A nanobody against a phosphopantetheine-binding protein from Burkholderiales

The surface we are looking at is a largely helical face with loops at its edges, where acidic side chains mingle with hydrophobic ones. It belongs to a phosphopantetheine-binding protein from Burkholderiales, and our binder is a nanobody. Every structure and outcome here comes from computation, with nothing measured.

The target sequence: MNTNAFDPKGLSSEEISLEIQDWLVRHIGDLLSLPVDKVPVDAPFDRYGLDSAAAVGMIGDLGDWLGKTLEPTLPYDYPTAQQLADHLAAVIADAPVHSESPALSTT

The starting nanobody: QVQLVESGGGLVQPGGSLRLSCAASGFKSRLYDLAWFRQAPGKEREGVSWLYTLSDKTTYVDSVKDRFTISRHNANNTVYLQMNMLKPEDTAIYYCAAGRRLLFATEPEDYKYWGQGTQVTVSS

Predicted starting complex, target first:
Amino acid sequence: MNTNAFDPKGLSSEEISLEIQDWLVRHIGDLLSLPVDKVPVDAPFDRYGLDSAAAVGMIGDLGDWLGKTLEPTLPYDYPTAQQLADHLAAVIADAPVHSESPALSTT
Amino acid sequence: QVQLVESGGGLVQPGGSLRLSCAASGFKSRLYDLAWFRQAPGKEREGVSWLYTLSDKTTYVDSVKDRFTISRHNANNTVYLQMNMLKPEDTAIYYCAAGRRLLFATEPEDYKYWGQGTQVTVSS
């Protein structure tokens, strides 16, 4: 059992996506009383019964685990677990680790 | 870089046994579904055995049930196929594969990473 927070250190973008997919599958499985092998990562959330209120709650819980504030509209832009996880993994892997941002470099 | 390397193939008599190994590097195999495929001369590549990572479920094509066992050793990032009671029809190149596709991913296109293959020949 890991701590409450996700740590992406040492993971590739693909591996970050797979960790997020694992979290999503377990979370959705718990919500819908489905075993993990019945939660498809490449099917739209609404195809297997995840309603809008559950999706908003899921995004909130996912954000808590990732240590980030996530837009509750993400499942509409990325409507499968794989798409959502790939998007978030790309954001996490590309997160700025230096101060070369123009807004920050003026200091 | 991701790499899968099979070993343990060879020539064996009918009824014999072989243990294939697949060493994974460049990724954590515990995050992927793992499979063994085989291809006999002139035939399409076919699935042999699958290990689904989230469920820990293993499945096998009917022709190898009770003779072959897939396993994974996460500490050394290695996948195995124990093959017992080998038959001439098991003769093929055996490939290790890894990927993360959905429910009962059984087809070659569901697997992203592949080894080069190891020859198994069962001949009397």

Numbering runs sequentially along each chain, without an antibody scheme. At the start, the binder's CDR1 lies across target L11, E14, E15, L18 and E19, its CDR2 meets D22, V25, V36 and D37, and its CDR3 reaches E14, L18 and D22. Replacements are always in the binder, and the residues they touch are the target's. Each variant is built on the baseline, the best design so far, and compared with it.

We begin with L to K at position 54 and L to F at 103. L54 rests against target D22, V25 and V36, while L103 grazes D37, V39 and P40. The pair is a large predicted loss for binding, with no reliable pose. Lysine may suit the two valines poorly, though either replacement could be responsible.

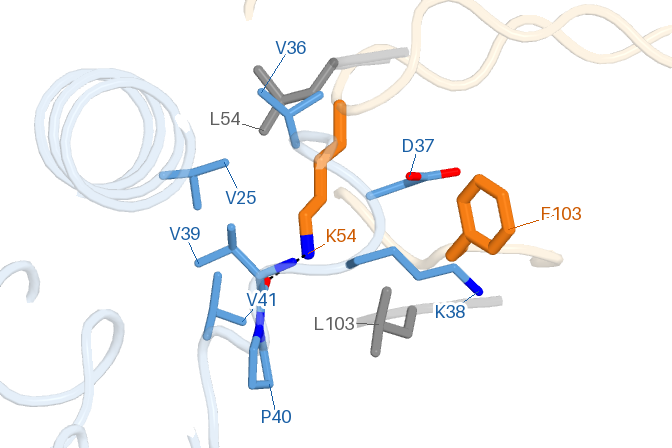
L to K at 54 and L to F at 103 near target V25, V36 and P40, with old side chains gray, new ones orange and target residues blue. Each close-up shows one of several predicted models, with close polar atoms joined by dashes; the text counts only contacts that most of the models share.

Next come R to S at position 100 and L to F at 102. R100 lies on target L18 and forms a salt bridge with D22; L102 brushes D42. This variant is predicted to bind far worse and cannot be placed with confidence. Serine lacks arginine's reach and charge, which plausibly matters.

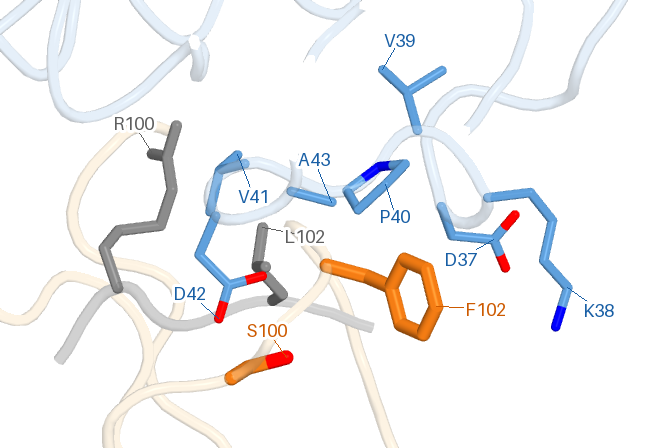
R to S at 100 and L to F at 102, with target P40, V41 and D42.

Now take F to L at position 27, which skims target E15, and R to W at 100, the partner of L18 and D22. Modelled engagement is greatly reduced, and the pose is uncertain. Tryptophan offers bulk but cannot form a salt bridge.

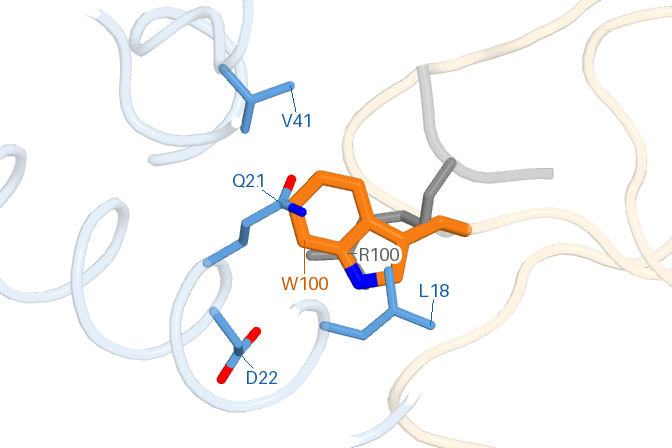
R to W at 100, with target L18, Q21 and D22.

We turn to F to H at position 27 and L to D at 103, whose old residues lightly touch target E15 and the D37 to P40 stretch, respectively. They leave the predicted hold much looser, without a dependable pose. An aspartate near target D37 could be repelled.

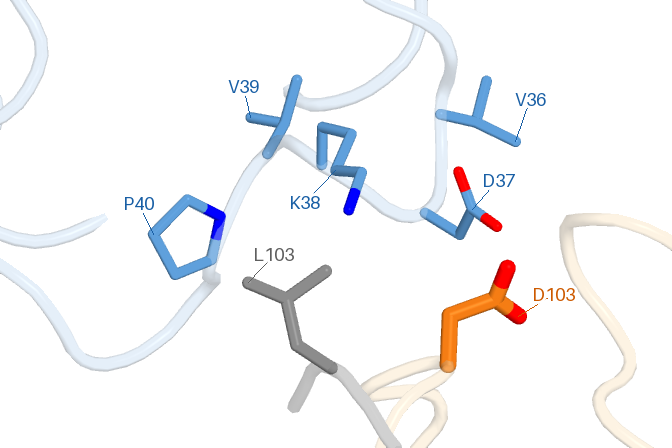
L to D at 103, overlaid on the earlier pose, with target D37, V39 and P40.

Consider Y to V at position 32 with L to F at 54. Y32 hydrogen-bonds to target E14 and lies against E14 and L18; L54 covers D22, V25 and V36. The computed effect is a far looser hold, with no settled pose. Valine cannot supply that hydrogen bond, and phenylalanine may crowd leucine's site.

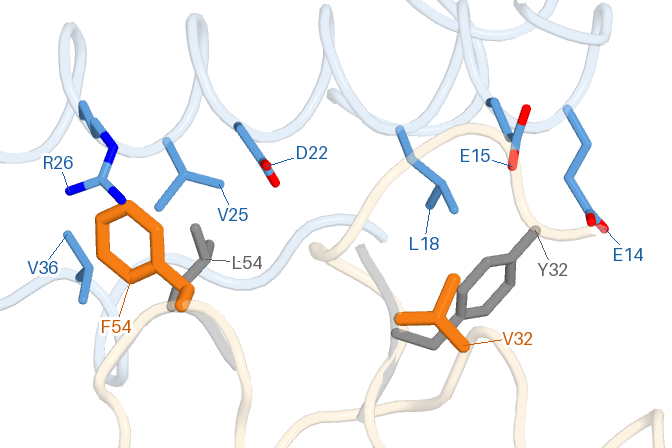
Y to V at 32 and L to F at 54, overlaid on the earlier pose, with target E14, L18 and V25.

Here we have K to L at position 28, L to Y at 103 and T to R at 106. K28 touches target L11 and hydrogen-bonds through its backbone to E15, L103 grazes the loop around P40, and T106 has no lasting contact. Together they are a predicted loss for binding. The pose is unreliable, and the contacts single out no cause.

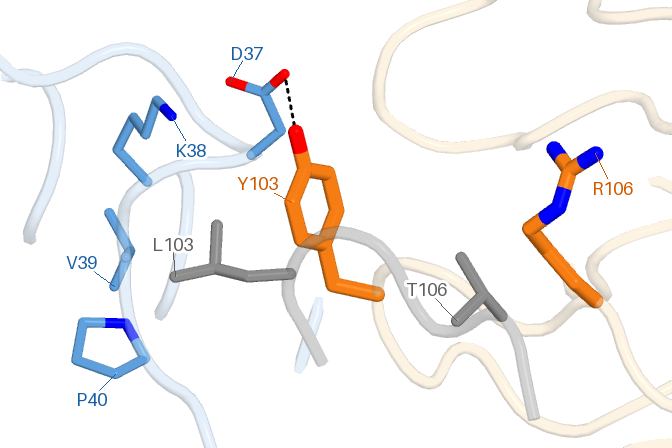
L to Y at 103 and T to R at 106, with target D37, V39 and P40.

Back in CDR1, we have L to M at position 31 and Y to L at 32. L31 nestles among target E15, L18 and E19, and Y32 meets E14 and L18. The variant is expected to bind much worse, and its placement is uncertain. Both newcomers are hydrophobic, but the hydroxyl that could bond to E14 is gone.

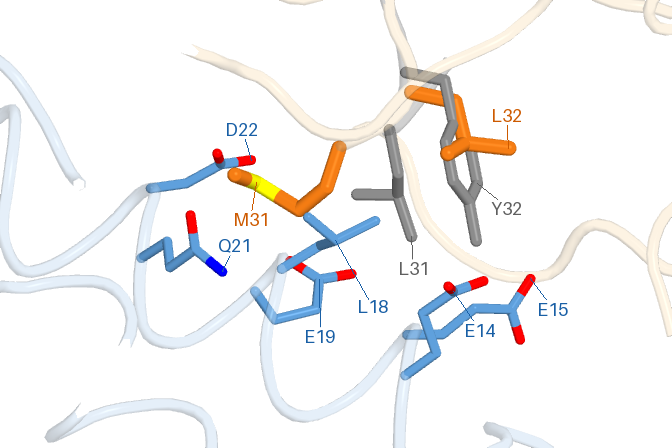
L to M at 31 and Y to L at 32, overlaid on the earlier pose, with target E14, L18 and E19.

In CDR3 come L to R at position 102 and F to G at 104, where the old residues only brush target D42 and D37, respectively. Predicted engagement improves, and this becomes the baseline. R102 grazes V41 and D42, and G104 makes no lasting contact. The contacts explain little, though positive charge and less exposed hydrophobic surface may suit these acidic surroundings.

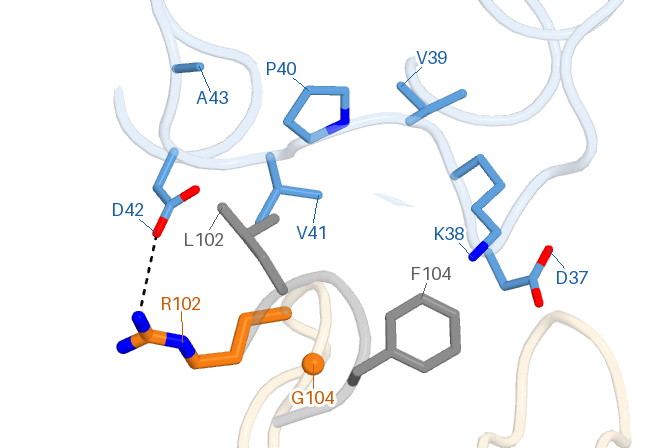
L to R at 102 and F to G at 104, with target D37, V41 and D42.

Next are F to I at position 27 and R to K at 102, the former skimming target E15 and the latter V41 and D42. They leave the modelled hold tighter, and both are carried forward. I27 still skims E15, K102 brushes V41, and binder Y32 now also leans on E15. A small settling of CDR1 may contribute.

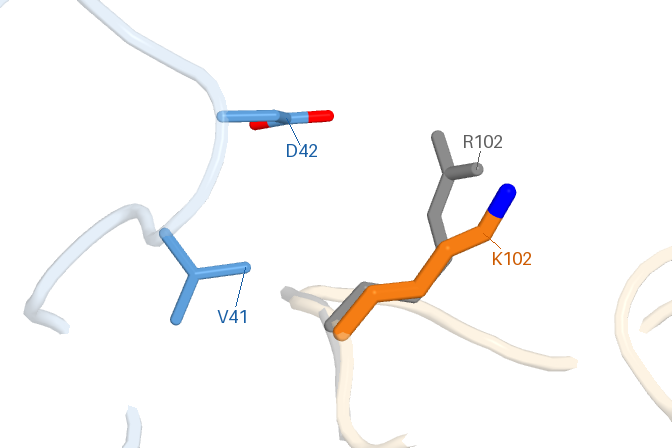
R to K at 102, with target V41 and D42.

Now consider I to T at position 27, beside target E15, and L to P at 103, which in this baseline rests on P40. The predicted hold is far looser, and no trustworthy pose emerges. The contacts do not tell us which replacement matters.

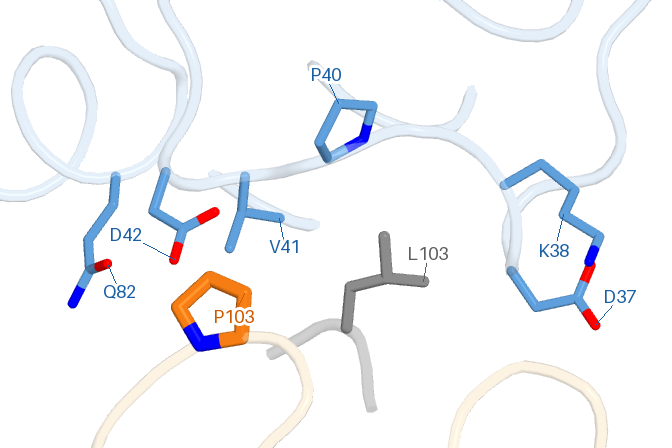
L to P at 103, overlaid on the earlier pose, with target D37, P40 and V41.

We move to Y to K at position 32 and K to R at 112. Y32 bonds to target E14 and lies against E14, E15 and L18, while K112 forms a salt bridge with E14. The pair is a large computed loss for binding. The nanobody adopts a different pose, with K32 bridging to E19 and D22 and R112 grazing S12, E14 and E15. New salt bridges apparently do not make up for the original fit.

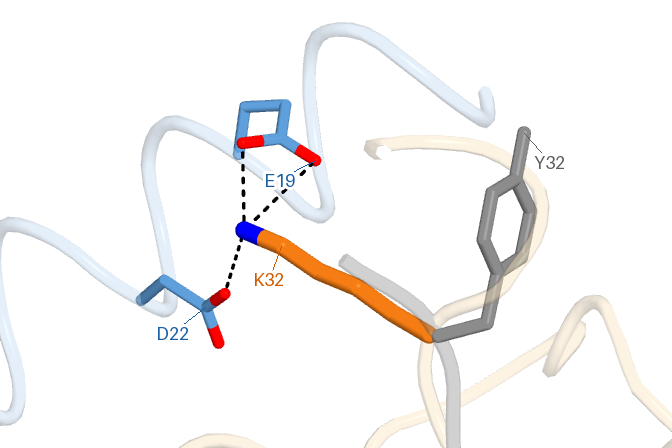
Y to K at 32 with target E19 and D22, the old binder overlaid on the new pose.

Take Y to F at position 32, the hydrogen-bond partner of target E14, and L to Q at 54, now against D22, V25, R26 and V36. This variant is predicted to bind far worse. F32 still covers E14 and L18 but lacks the hydrogen bond. Q54 touches V25 and V36 and bonds to the backbone of V36 and V39. Binder S55 gains contact with D37, while R101 loses its bond to the V36 backbone. The missing hydroxyl and the polar side chain at 54 are both plausible costs.

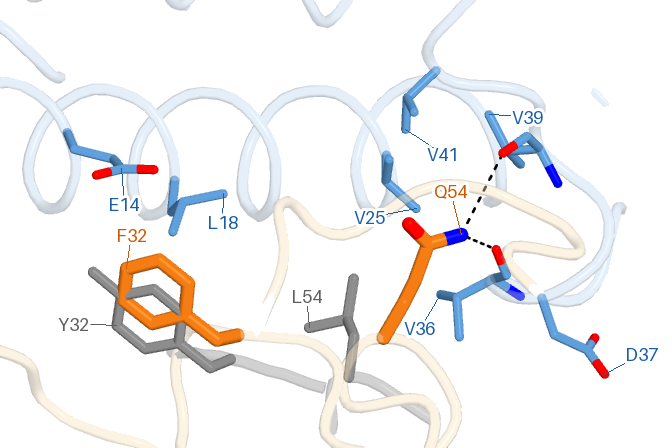
Y to F at 32 and L to Q at 54, with target E14, L18, V25 and V36.

Next we have R to G at position 100 and R to I at 101. In this baseline R100 lies on target L18, hydrogen-bonds to S17 and has its salt bridge with D86. R101 rests on V25, bonds to the V36 backbone and uses its own backbone to bond to Q21. Modelled engagement falls sharply, with no reliable pose, probably because neither new side chain can make polar contacts.

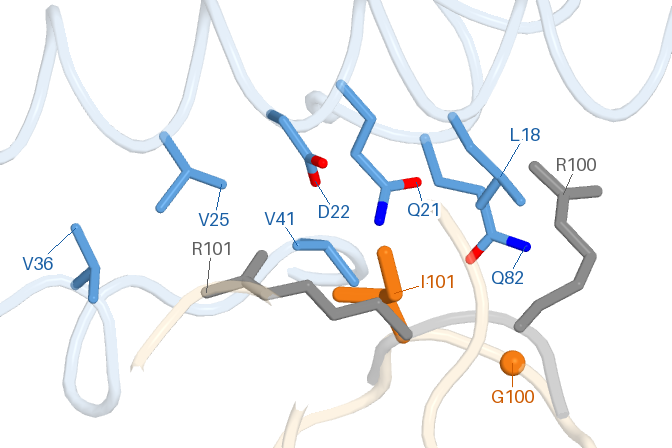
R to G at 100 and R to I at 101, overlaid on the earlier pose, with target L18, Q21 and V25.

Then come I to V at position 27, at the edge of target E15, and L to G at 31, among E15, L18 and E19. They leave the expected hold much looser. V27 still skims E15, but G31 only grazes L18 and D22. Binder Y32 loses its bond to E14 and R101 leaves V25, although R100 gains Q21 and Q82. Leucine probably both fills space and steadies its neighbors.

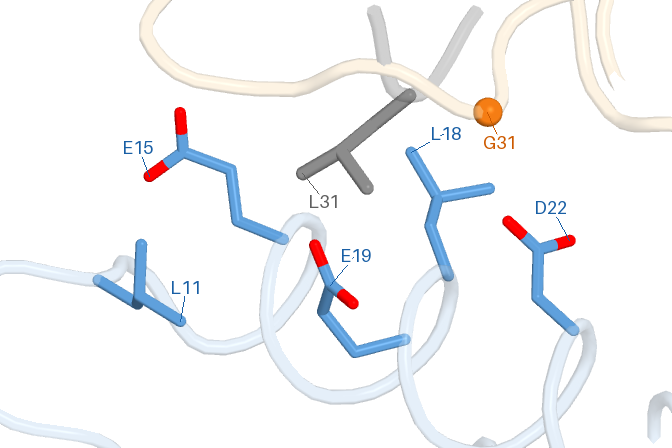
L to G at 31, with target E15, L18 and E19.

Consider R to S at position 101, which meets target Q21, V25 and V36, and L to R at 103, which rests on P40. The computed hold is far looser, and the pose is unresolved. Serine may be too small here, or arginine a poor match for the proline.

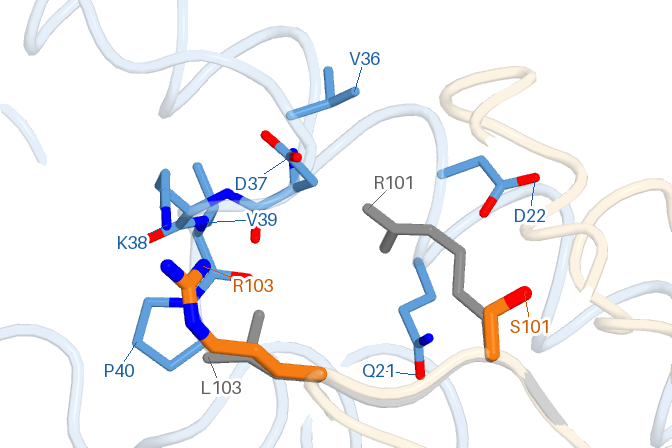
R to S at 101 and L to R at 103, overlaid on the earlier pose, with target Q21, V36 and P40.

Now we have S to I at position 29, R to H at 101 and L to P at 103. S29 has no lasting contact, R101 meets target Q21, V25 and V36, and L103 rests on P40. The combination is a predicted gain for binding and becomes the baseline. I29 makes no lasting contact either, H101 keeps just the backbone bond to Q21, and P103 settles against D37 and V41. Binder R100 adds Q21 and Q82, so CDR3 may be better seated. The same proline fared badly alongside T27, which suggests that its companions matter.

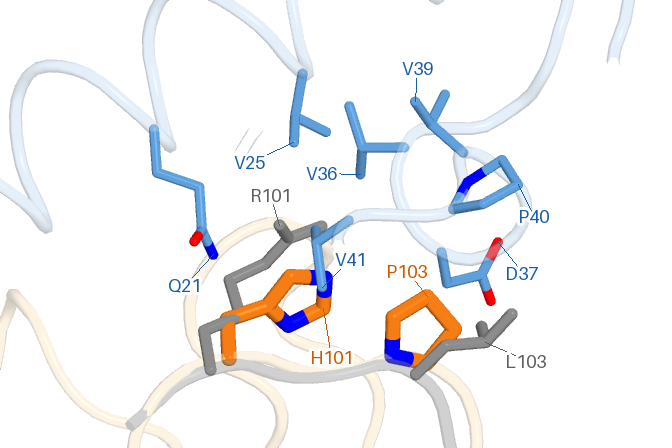
R to H at 101 and L to P at 103, with target Q21, D37 and V41.

We turn to I to N at position 27, which skims target E15, and L to I at 54, on D22, V25 and V36. This variant is predicted to bind better, and we carry it forward. N27 hydrogen-bonds to S12 and E14 and lies against E15. I54 keeps leucine's partners and adds R26, with a backbone hydrogen bond. Binder Q1 gains a backbone bond to E14, while K28 lets go of G10 and L11, and K112 of E14. The new bonds seem to outweigh those losses, though we cannot divide the credit.

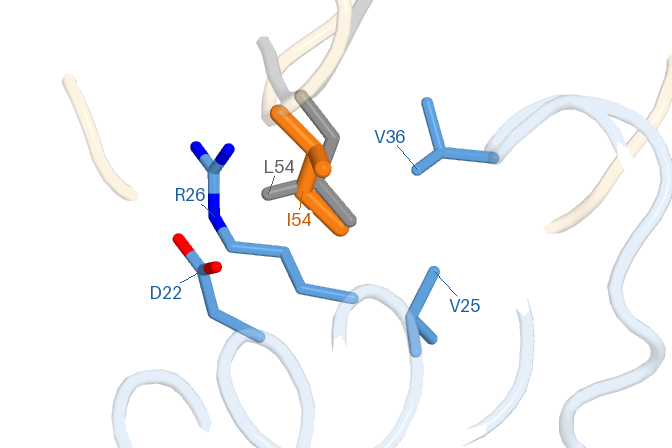
L to I at 54, with target D22, V25, R26 and V36.

Here are R to K at position 30, R to Q at 100 and Y to P at 113. R30 forms a salt bridge with target E19, R100 spans S17, L18, Q21, Q82 and D86, and Y113 bonds to E14. Predicted engagement is greatly reduced. K30 and P113 make no lasting contact, and binder H101 loses Q21. Q100 retains L18 and bonds to Q21 and Q82, but cannot form the salt bridge to D86. Losing acidic partners at all three sites is the likely cost.

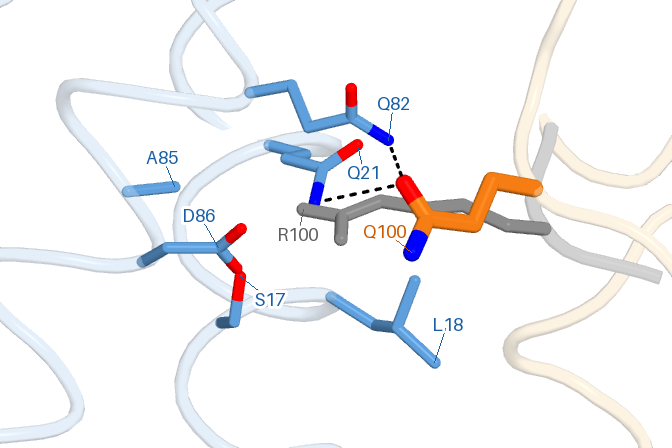
R to Q at 100, with target L18, Q21, Q82 and D86.

Take R to E at position 100, the salt-bridge partner of target D86, and K to Y at 102, which brushes V41. They leave the modelled hold far looser, with no dependable pose. Reversing the charge near D86 would plausibly turn attraction into repulsion.

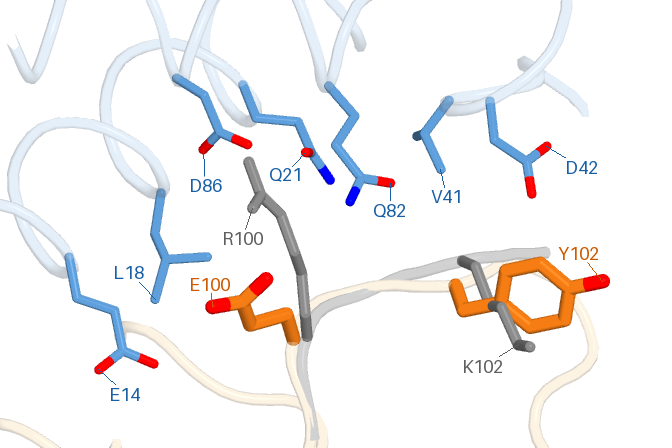
R to E at 100 and K to Y at 102, overlaid on the earlier pose, with target L18, V41 and D86.

The best design overall therefore carries N27, I29, I54, H101, K102, P103 and G104. It is predicted to bind far better than the start, with a confidently modelled interface.

Its sequence: QVQLVESGGGLVQPGGSLRLSCAASGNKIRLYDLAWFRQAPGKEREGVSWLYTISDKTTYVDSVKDRFTISRHNANNTVYLQMNMLKPEDTAIYYCAAGRHKPGATEPEDYKYWGQGTQVTVSS

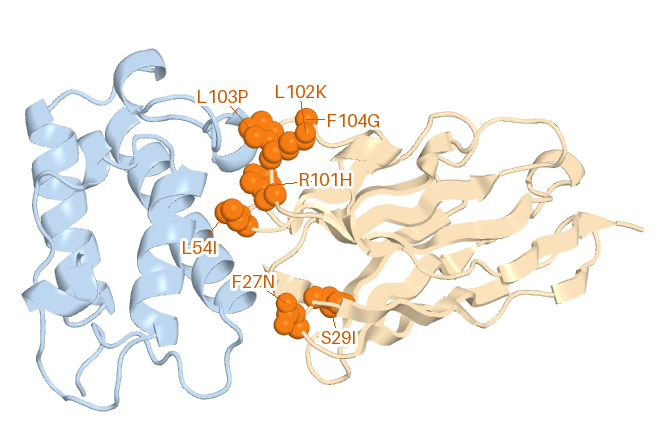
The whole final complex, with the target pale blue, the binder pale orange and side chains that differ from the start as orange spheres.

So what does this target want? The predictions favor a binder that covers target L18 and V25 while answering the acids around them. In CDR1, that means an amide at 27 for target S12 and E14, arginine at 30 for E19, leucine at 31 on L18, and tyrosine at 32, with its ring on L18 and hydroxyl on E14. In CDR2, they favor a branched aliphatic side chain at 54 over target V25 and V36, with binder K57 bridging to D37. In CDR3, they favor arginine at 100, reaching across target L18 to D86, and tyrosine at 113 for E14. H101, a basic residue at 102, P103 and G104 are favored as a set.

The predictions argue against giving up Y32 or R100, stripping the side chain from 31, or placing a polar or aromatic residue at 54. Since replacements always came in groups, each of these preferences remains an inference.